Reshaping a minibinder for the chaperone IbpA

The starting design is a helical minibinder of 86 residues, modelled with its third and fourth helices lying against strands and loops of its target. That target is IbpA, a molecular chaperone of the HSP20 family from Candidatus Kryptonia.

Target sequence: MLKDKAITKKSFTTYITPPADLYETKDSYMIFLDMPGVSRDDLNVKVVDNRLIVQGKFEITKPKDSEVLFSELEKGEYRREFILSGDIDRNKIEAKLVNGVLTLTLAKREESKEIEIKIN

Starting binder: DEYLEYLIERFRKAAESNGPNALEVAKELAREILREVKRILSKVDDEAAKEEIKAEVKTALNSLRRGERRLALYYFRNIHRQLEAL

The predicted pose of the binder on its target:
Amino acid sequence: MLKDKAITKKSFTTYITPPADLYETKDSYMIFLDMPGVSRDDLNVKVVDNRLIVQGKFEITKPKDSEVLFSELEKGEYRREFILSGDIDRNKIEAKLVNGVLTLTLAKREESKEIEIKIN
Amino acid sequence: DEYLEYLIERFRKAAESNGPNALEVAKELAREILREVKRILSKVDDEAAKEEIKAEVKTALNSLRRGERRLALYYFRNIHRQLEAL
């Protein structure tokens, strides 16, 4: 009879700082974040004070043909923060997640232009 | 003020360069930028503003350590705008 080695089931969160790049266009800043494994439902993007905060959770399930010495239900969380430049319109921030890449589009303010007044 | 703008423009050129020493040149320029920012801040009495700028300096340097030169440039330009507003 083979002695059954204990399967240790662990659940823990590995925090990851995703790589980021930034490009400036005439009207915006664009930030690209590599976040493979995150679905839209597990993505959270918010602005708090002058910070843009990105969180994306994912699970990794390893194949069961691995050695019996460990069980690999692992959770990850991407986390990155950006300080918003004063020339960014905080009401015009867009987030798009496609194929594991998060694109943040941060529209610039129109400094010298009239503000449309909404009549209700 | 003009000296900081000059340093940031040189940093931009290093950030956009594909030369073999571009990252090291950018890091050297970042050290000069940091010295000039510290010099300007030494004359500022608004402690809350100083702490905000120091936090952004740290963020810029962390980005540069990761090789994210364009992101570091973005932060340096924002720091410059904040300093001009003081």

Helix 4 supplies most of the contacts. Binder R70, R77 and R81 form salt bridges with target D21, E24 and D87, while binder L71, Y74 and Y75 cover a largely hydrophobic patch that includes target L22, F82 and I83. In the preceding loop, binder E68 reaches target A20 and R80.

Every structure and binding effect here comes from computation, not experiment. Each mutant is made from the running best and compared with it, and all mutations are in the binder.

1. Problem: Would Y74L with Y75F make the binder better? Solution: Probably not; it looks far worse, with no reliable predicted pose. Y74 rests against target L22, Y29, S85 and I88 and hydrogen-bonds to the backbone of I83 and S85, while Y75 leans on target I83. Losing both hydroxyls and one ring plausibly undermines this anchor.

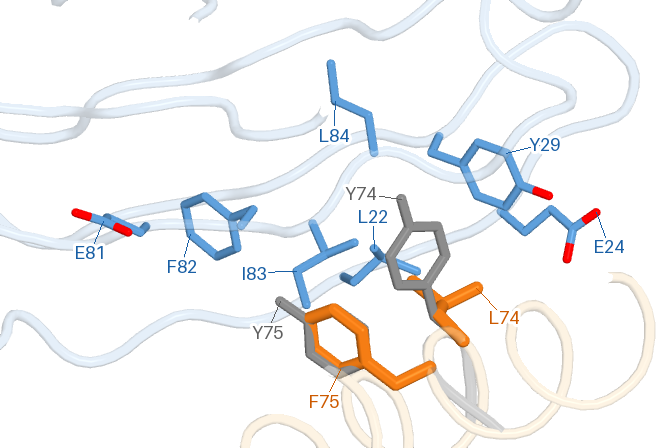
Y74L and Y75F overlaid on the earlier pose, with old side chains gray, new ones orange and target residues, including L22, Y29 and I83, blue. The close-ups each come from a single predicted structure, whose polar contacts are dashed; the discussion ignores those that don't recur across predictions.

2. Problem: What do L71V and R81K mean for binding? Solution: Enhanced binding is predicted, and both enter the running best. The smaller V71 contacts target A20 and D21 instead of L22 and F82. K81 keeps the salt bridge to target D87 and moves its hydrogen bond from S85 to Y29. Binder Y75 gains a hydrogen bond to the backbone of target I83, while binder T59 loses contact with that residue. The helix may be seated better, though neither mutation can take sole credit.

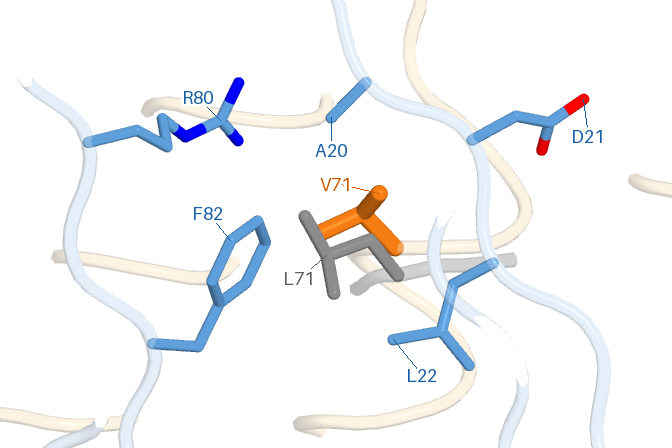
L71V beside target A20, D21, L22 and F82.

3. Problem: How would you characterise the outcome of R70N with Y75I? Solution: Predicted binding is severely impaired, and the pose shifts. R70 forms a salt bridge with target D21 and both packs against and hydrogen-bonds to Y23; N70 manages only a hydrogen bond to D21. I75 loses the tyrosine's hold on target I83. Both replacements may lack the necessary reach.

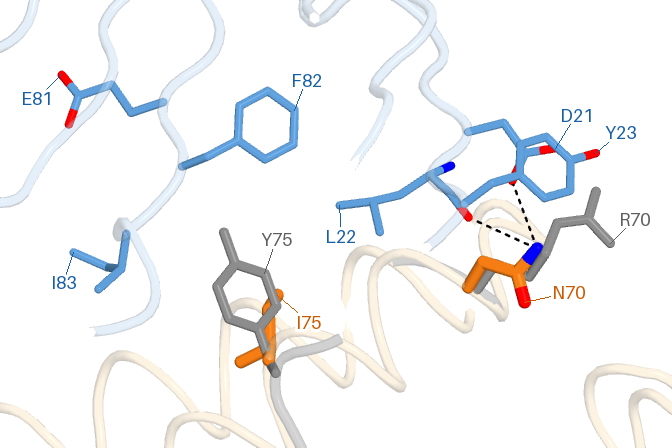
R70N and Y75I with target D21, Y23 and I83.

4. Problem: Could you say whether the binder attaches better after R70Q and N78D? Solution: No, it is expected to attach far less well, and no dependable pose emerges. Glutamine removes the charge that pairs with target D21, and aspartate puts an acid where N78 hydrogen-bonds to target S85. A more negative helix probably suits this acidic surface poorly.

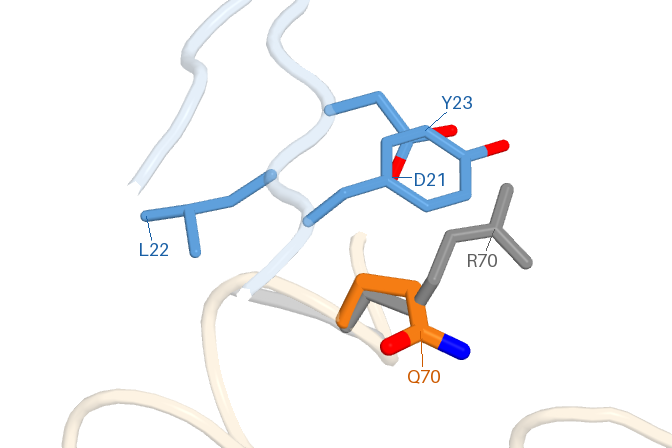
R70Q laid onto the earlier pose near target D21, L22 and Y23.

5. Problem: Would R66Y with E68I disrupt binding? Solution: Yes, the prediction is heavy disruption, with no convincing placement. R66 touches target T17 and sits near the like charge of target R80, so replacing it might seem attractive. Isoleucine, however, cannot reproduce E68's salt bridge to that arginine or its hydrogen bond to the target's A20 backbone, which may outweigh any relief.

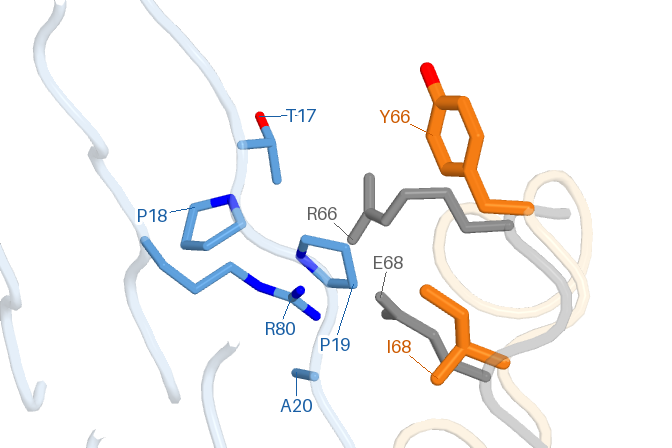
R66Y and E68I on the earlier pose, with target T17, A20 and R80.

6. Problem: Would Y75E with K81V improve the binder? Solution: Probably not; modelled binding looks worse. Neither new residue keeps a steady contact, so Y75's grip on target I83 disappears along with K81's links to target Y29 and D87. Glutamate is a poor cover for a hydrophobic side chain, and valine cannot pair with an acid.

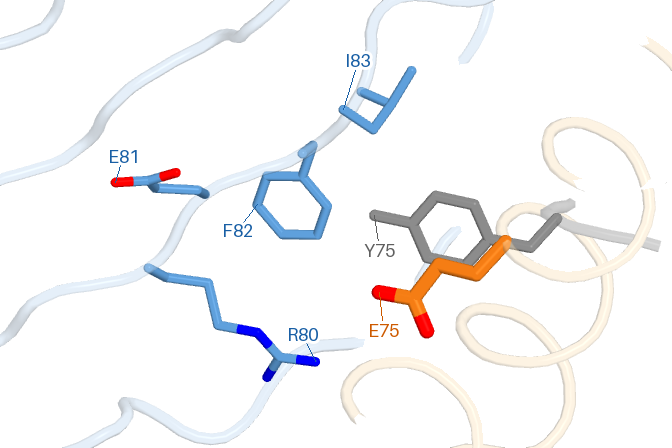
Y75E facing target R80, E81, F82 and I83.

7. Problem: What is the binding consequence of E68Y with R70V? Solution: Sharply reduced binding is predicted, without a trustworthy pose. The mutations remove the charges that meet target R80 and D21, and valine cannot hydrogen-bond to target Y23. Those neighbouring polar links may be what positions the start of helix 4.

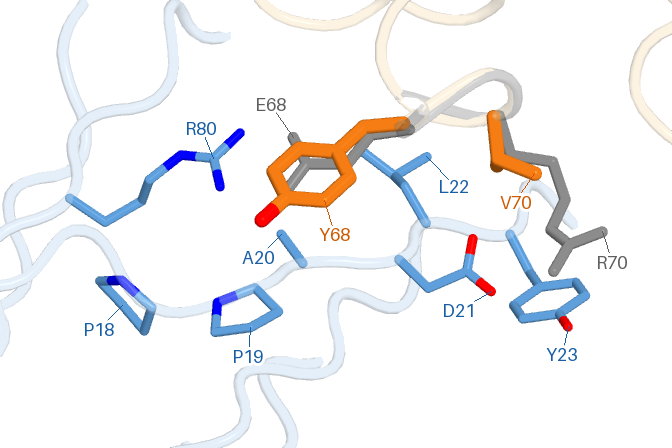
E68Y and R70V on the earlier pose, among target A20, D21, Y23 and R80.

8. Problem: How does binding fare with R66G and R77H? Solution: It is badly impaired in the model, which finds no settled arrangement. Glycine removes the side chain lying against target T17 and tends to loosen helices. Histidine, shorter than arginine and mostly neutral, is unlikely to preserve the salt bridge with target E24. Either change could be responsible.

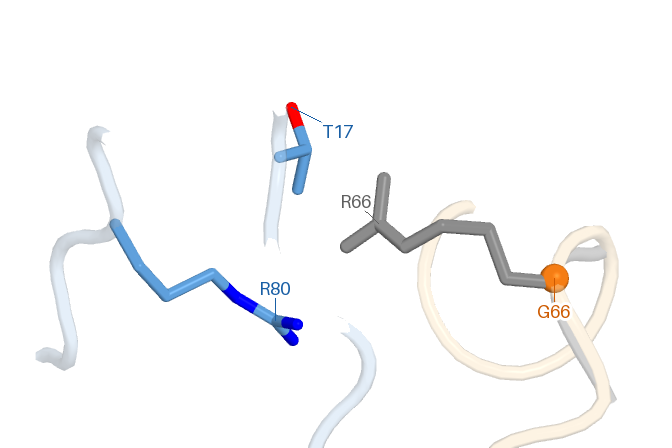
R66G superimposed on the earlier pose beside target T17 and R80.

9. Problem: Does the binder attach better after R77K and N78S? Solution: Yes, it is predicted to attach better, and the running best takes both. K77 retains the salt bridge to target E24. S78 only grazes target S85, where N78 had both packing and a hydrogen bond, but binder Y74 regains contact with target I88. Smaller neighbours may let that tyrosine settle, although the contacts do not fully explain the gain.

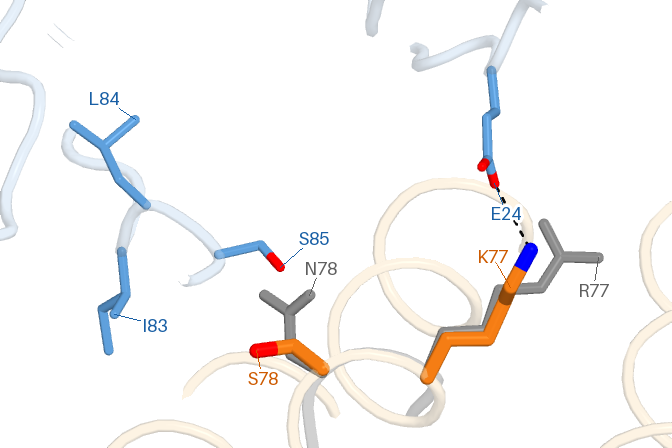
R77K and N78S with target E24 and S85.

10. Problem: Would E68D with Y74S disrupt binding? Solution: Yes, severely, according to the prediction, and the pose becomes uncertain. Aspartate keeps E68's charge but may be too short to span target A20 and R80. Serine keeps a hydroxyl but lacks the ring that fits among target L22, Y29 and I88. Keeping a functional group need not preserve its position.

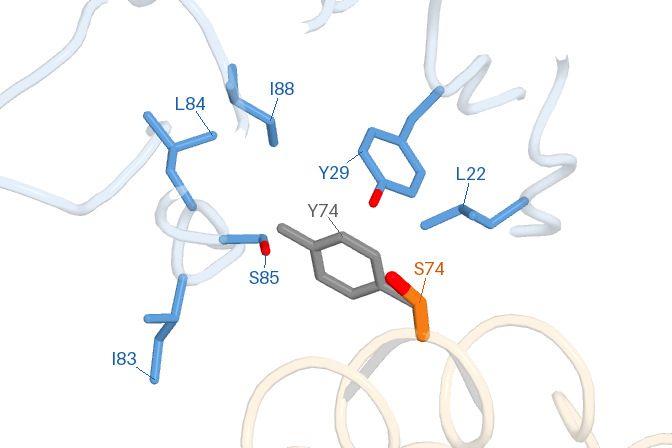
Y74S on the earlier pose, surrounded by target L22, Y29, S85 and I88.

11. Problem: Would E68G with Y75Q make a better binder? Solution: Probably not; the computed result is far worse, with no clear docking position. Glycine offers no side chain to target A20 or R80. Glutamine can form hydrogen bonds, but it lacks the broad aromatic face that Y75 presents to target I83, so both sites probably suffer.

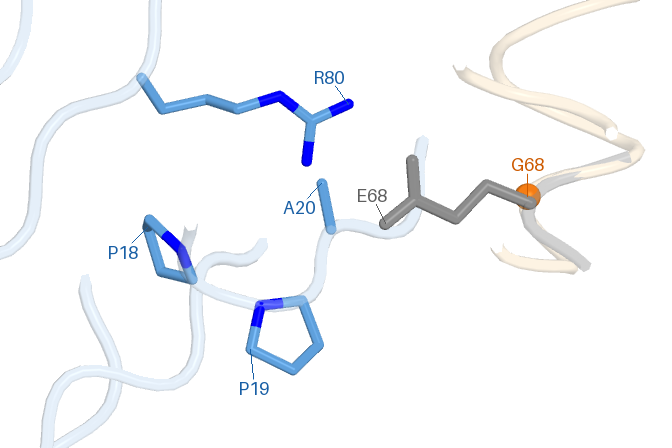
E68G placed on the earlier pose near target P19, A20 and R80.

12. Problem: How would you summarise the effect of E56F with Y74K? Solution: Greatly reduced binding is expected, and no credible pose is found. E56 lies against target I83, a reasonable partner for phenylalanine. Lysine, meanwhile, brings a charge into Y74's largely hydrophobic seat by target L22 and I88. That makes Y74K the likelier cause, though this pair alone cannot establish it.

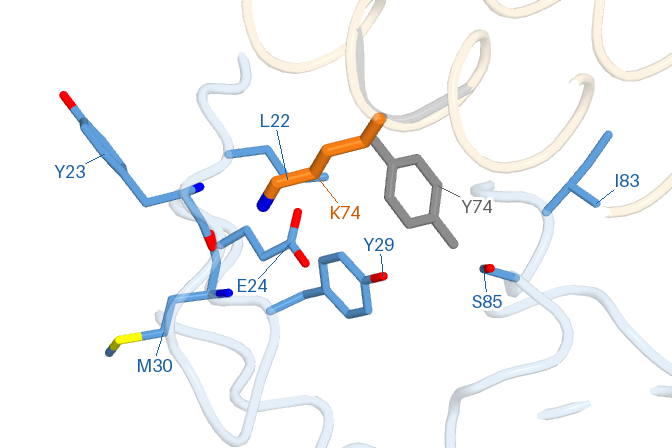
Y74K overlaid on the earlier pose with target L22, Y29, I83 and S85.

13. Problem: What is the outcome of R70K with Y75M? Solution: Predicted binding is strongly impaired, leaving the placement unresolved. Lysine preserves the charge facing target D21, and methionine stays hydrophobic opposite target I83. Yet arginine's flat, hydrogen-bonding tip near target Y23 is gone, as is tyrosine's hydroxyl. Shape and hydrogen bonding appear to matter at one or both positions.

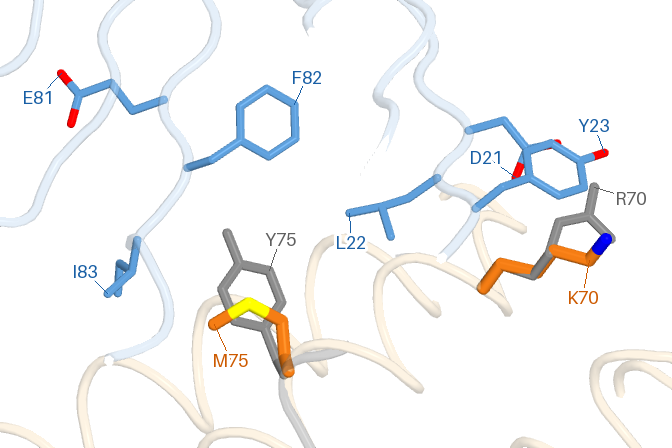
R70K and Y75M on the earlier pose, alongside target D21, Y23 and I83.

14. Problem: Could you say whether I40L with Y75E helps the binder attach? Solution: No, it attaches much less well in the model. Position 40, in helix 2, makes no lasting target contact before or after. E75 again gives up the packing and backbone hydrogen bond at target I83. That is the visible loss, although L40 could also affect the binder's own fold.

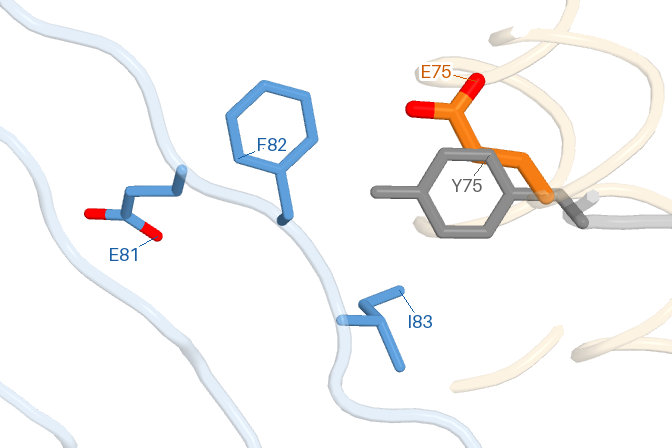
Y75E next to target E81, F82 and I83.

15. Problem: Would V71S with Y75D disturb binding? Solution: Yes, major disruption is predicted, with no secure pose. V71 sits against target A20 and D21, and Y75, a helical turn away, against target I83. Small polar replacements probably strip away this packing surface, and aspartate may also be repelled by target E81.

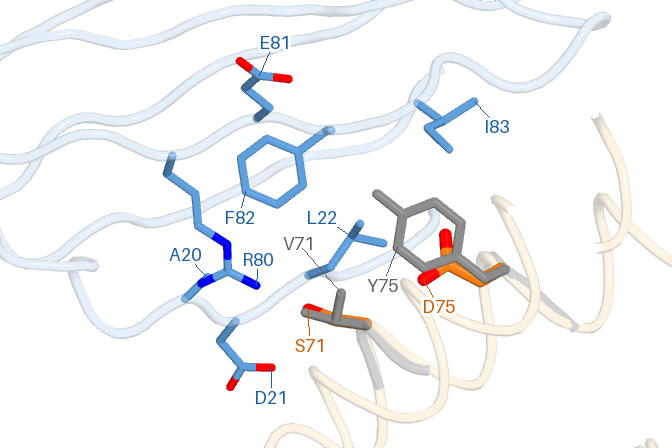
V71S and Y75D laid onto the earlier pose by target A20, D21, E81 and I83.

16. Problem: Would E52H with S63A make the binder better? Solution: Probably not; predicted binding looks about the same, so neither is kept. H52 hydrogen-bonds to target N50 as the glutamate does, and A63, like the serine, only brushes target R80. These helix 3 positions seem to tolerate the swaps without benefiting.

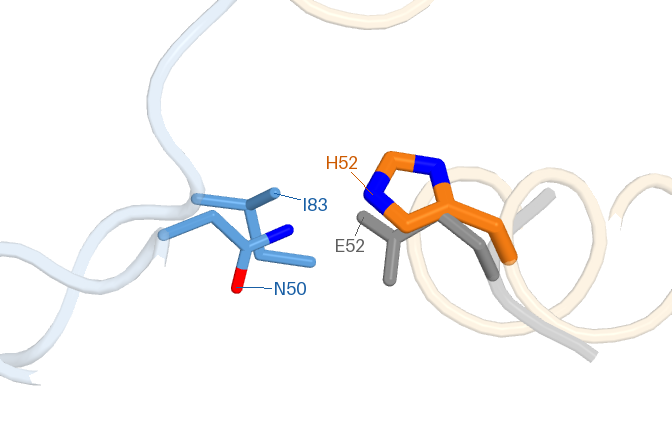
E52H with target N50 and I83.

17. Problem: What do A55V and Y75G do to binding? Solution: Computed binding is much reduced, and the binder cannot be placed reliably. A55 only skims target I83, whereas Y75 packs against it and bonds to its backbone. Glycine removes that side chain and may destabilise helix 4; any crowding from valine cannot be judged separately.

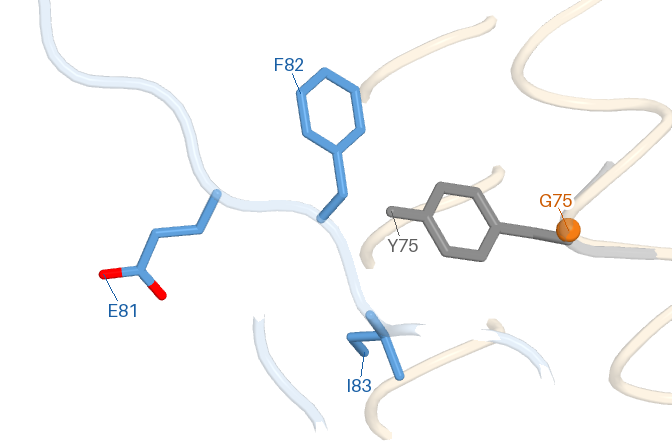
Y75G on the earlier pose opposite target E81, F82 and I83.

18. Problem: How would you characterise binding after E68N and S78V? Solution: It is predicted to be greatly impaired, with no well-defined pose. Asparagine is neutral and shorter than glutamate, so it forfeits the salt bridge to target R80 and may miss the A20 backbone. S78 has little contact with target S85 to lose, though branched valine could fit poorly there.

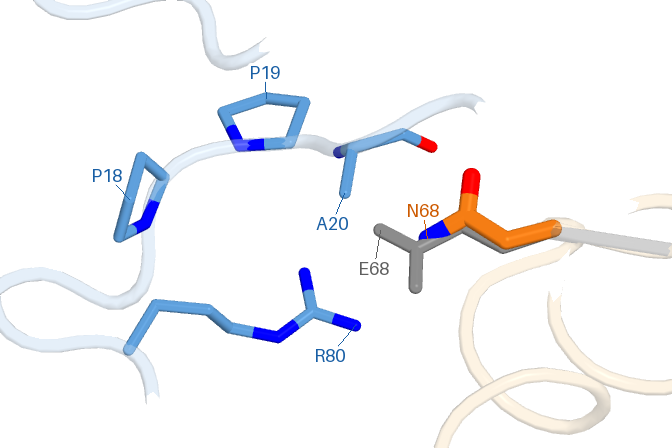
E68N superimposed on the earlier pose with target P18, A20 and R80.

19. Problem: Does the binder attach better with E16Y and E56F? Solution: Yes, better attachment is predicted, and both join the running best. E16 has no steady target contact, but Y16 reaches from helix 1 to target Y23. F56 keeps the contact with target I83, now with a hydrophobic ring, and binder S78 gains a hydrogen bond to target S85. Added aromatic packing plausibly helps, although the contributions are not separated. E56F also appears in mutant 12, which strengthens the suspicion against Y74K there.

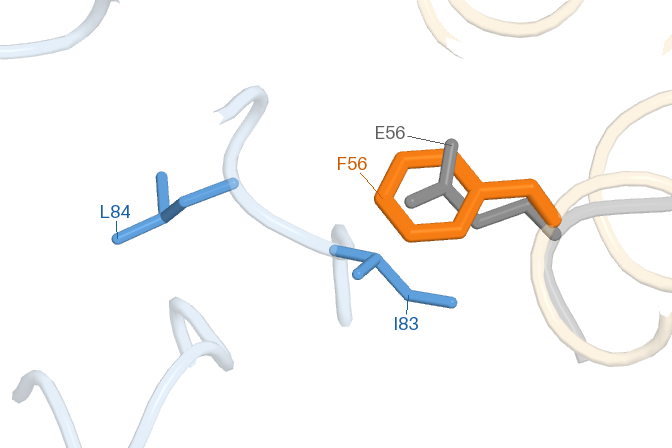
E56F beside target I83 and L84.

The overall best is mutant 19, carrying E16Y, E56F, L71V, R77K, N78S and R81K. Its predicted binding is far better than that of the starting design, and its interface is modelled with confidence.

Final binder: DEYLEYLIERFRKAAYSNGPNALEVAKELAREILREVKRILSKVDDEAAKEEIKAFVKTALNSLRRGERRVALYYFKSIHKQLEAL

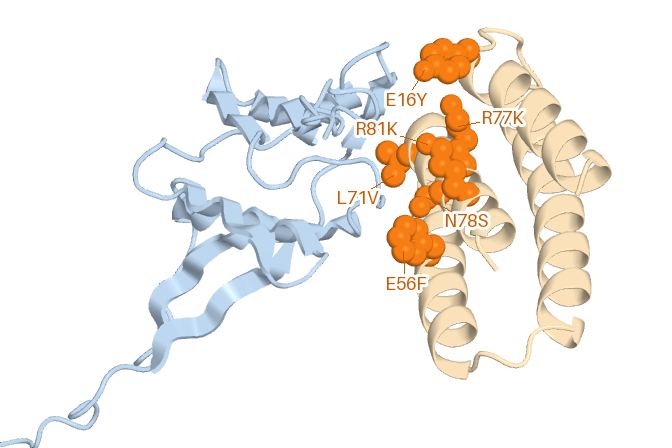
The whole final complex, with the target pale blue, the binder pale orange and side chains that differ from the start as orange spheres.

So what does IbpA want from a binder? The predictions favor a centre of tyrosines at binder positions 74 and 75, combining packing around target L22, Y29, I83 and I88 with hydrogen bonds to the target backbone. They also favor glutamate at 68, for target A20 and R80, and arginine at 70, for target D21 and Y23. Every mutant that alters one of these positions fares worse, even with conservative swaps, although each carries a second mutation that may share the blame.

There is more freedom around that centre. The predictions favor a compact valine at 71, a small serine at 78, and lysines at 77 and 81 that keep positive charge opposite target E24 and D87. Aromatic residues at 16 and 56 pack against target Y23 and I83. The changes to avoid, on this computed evidence, are shrinking or charging the central tyrosines, removing salt-bridge partners, and putting acids or glycine on the binding face of helix 4.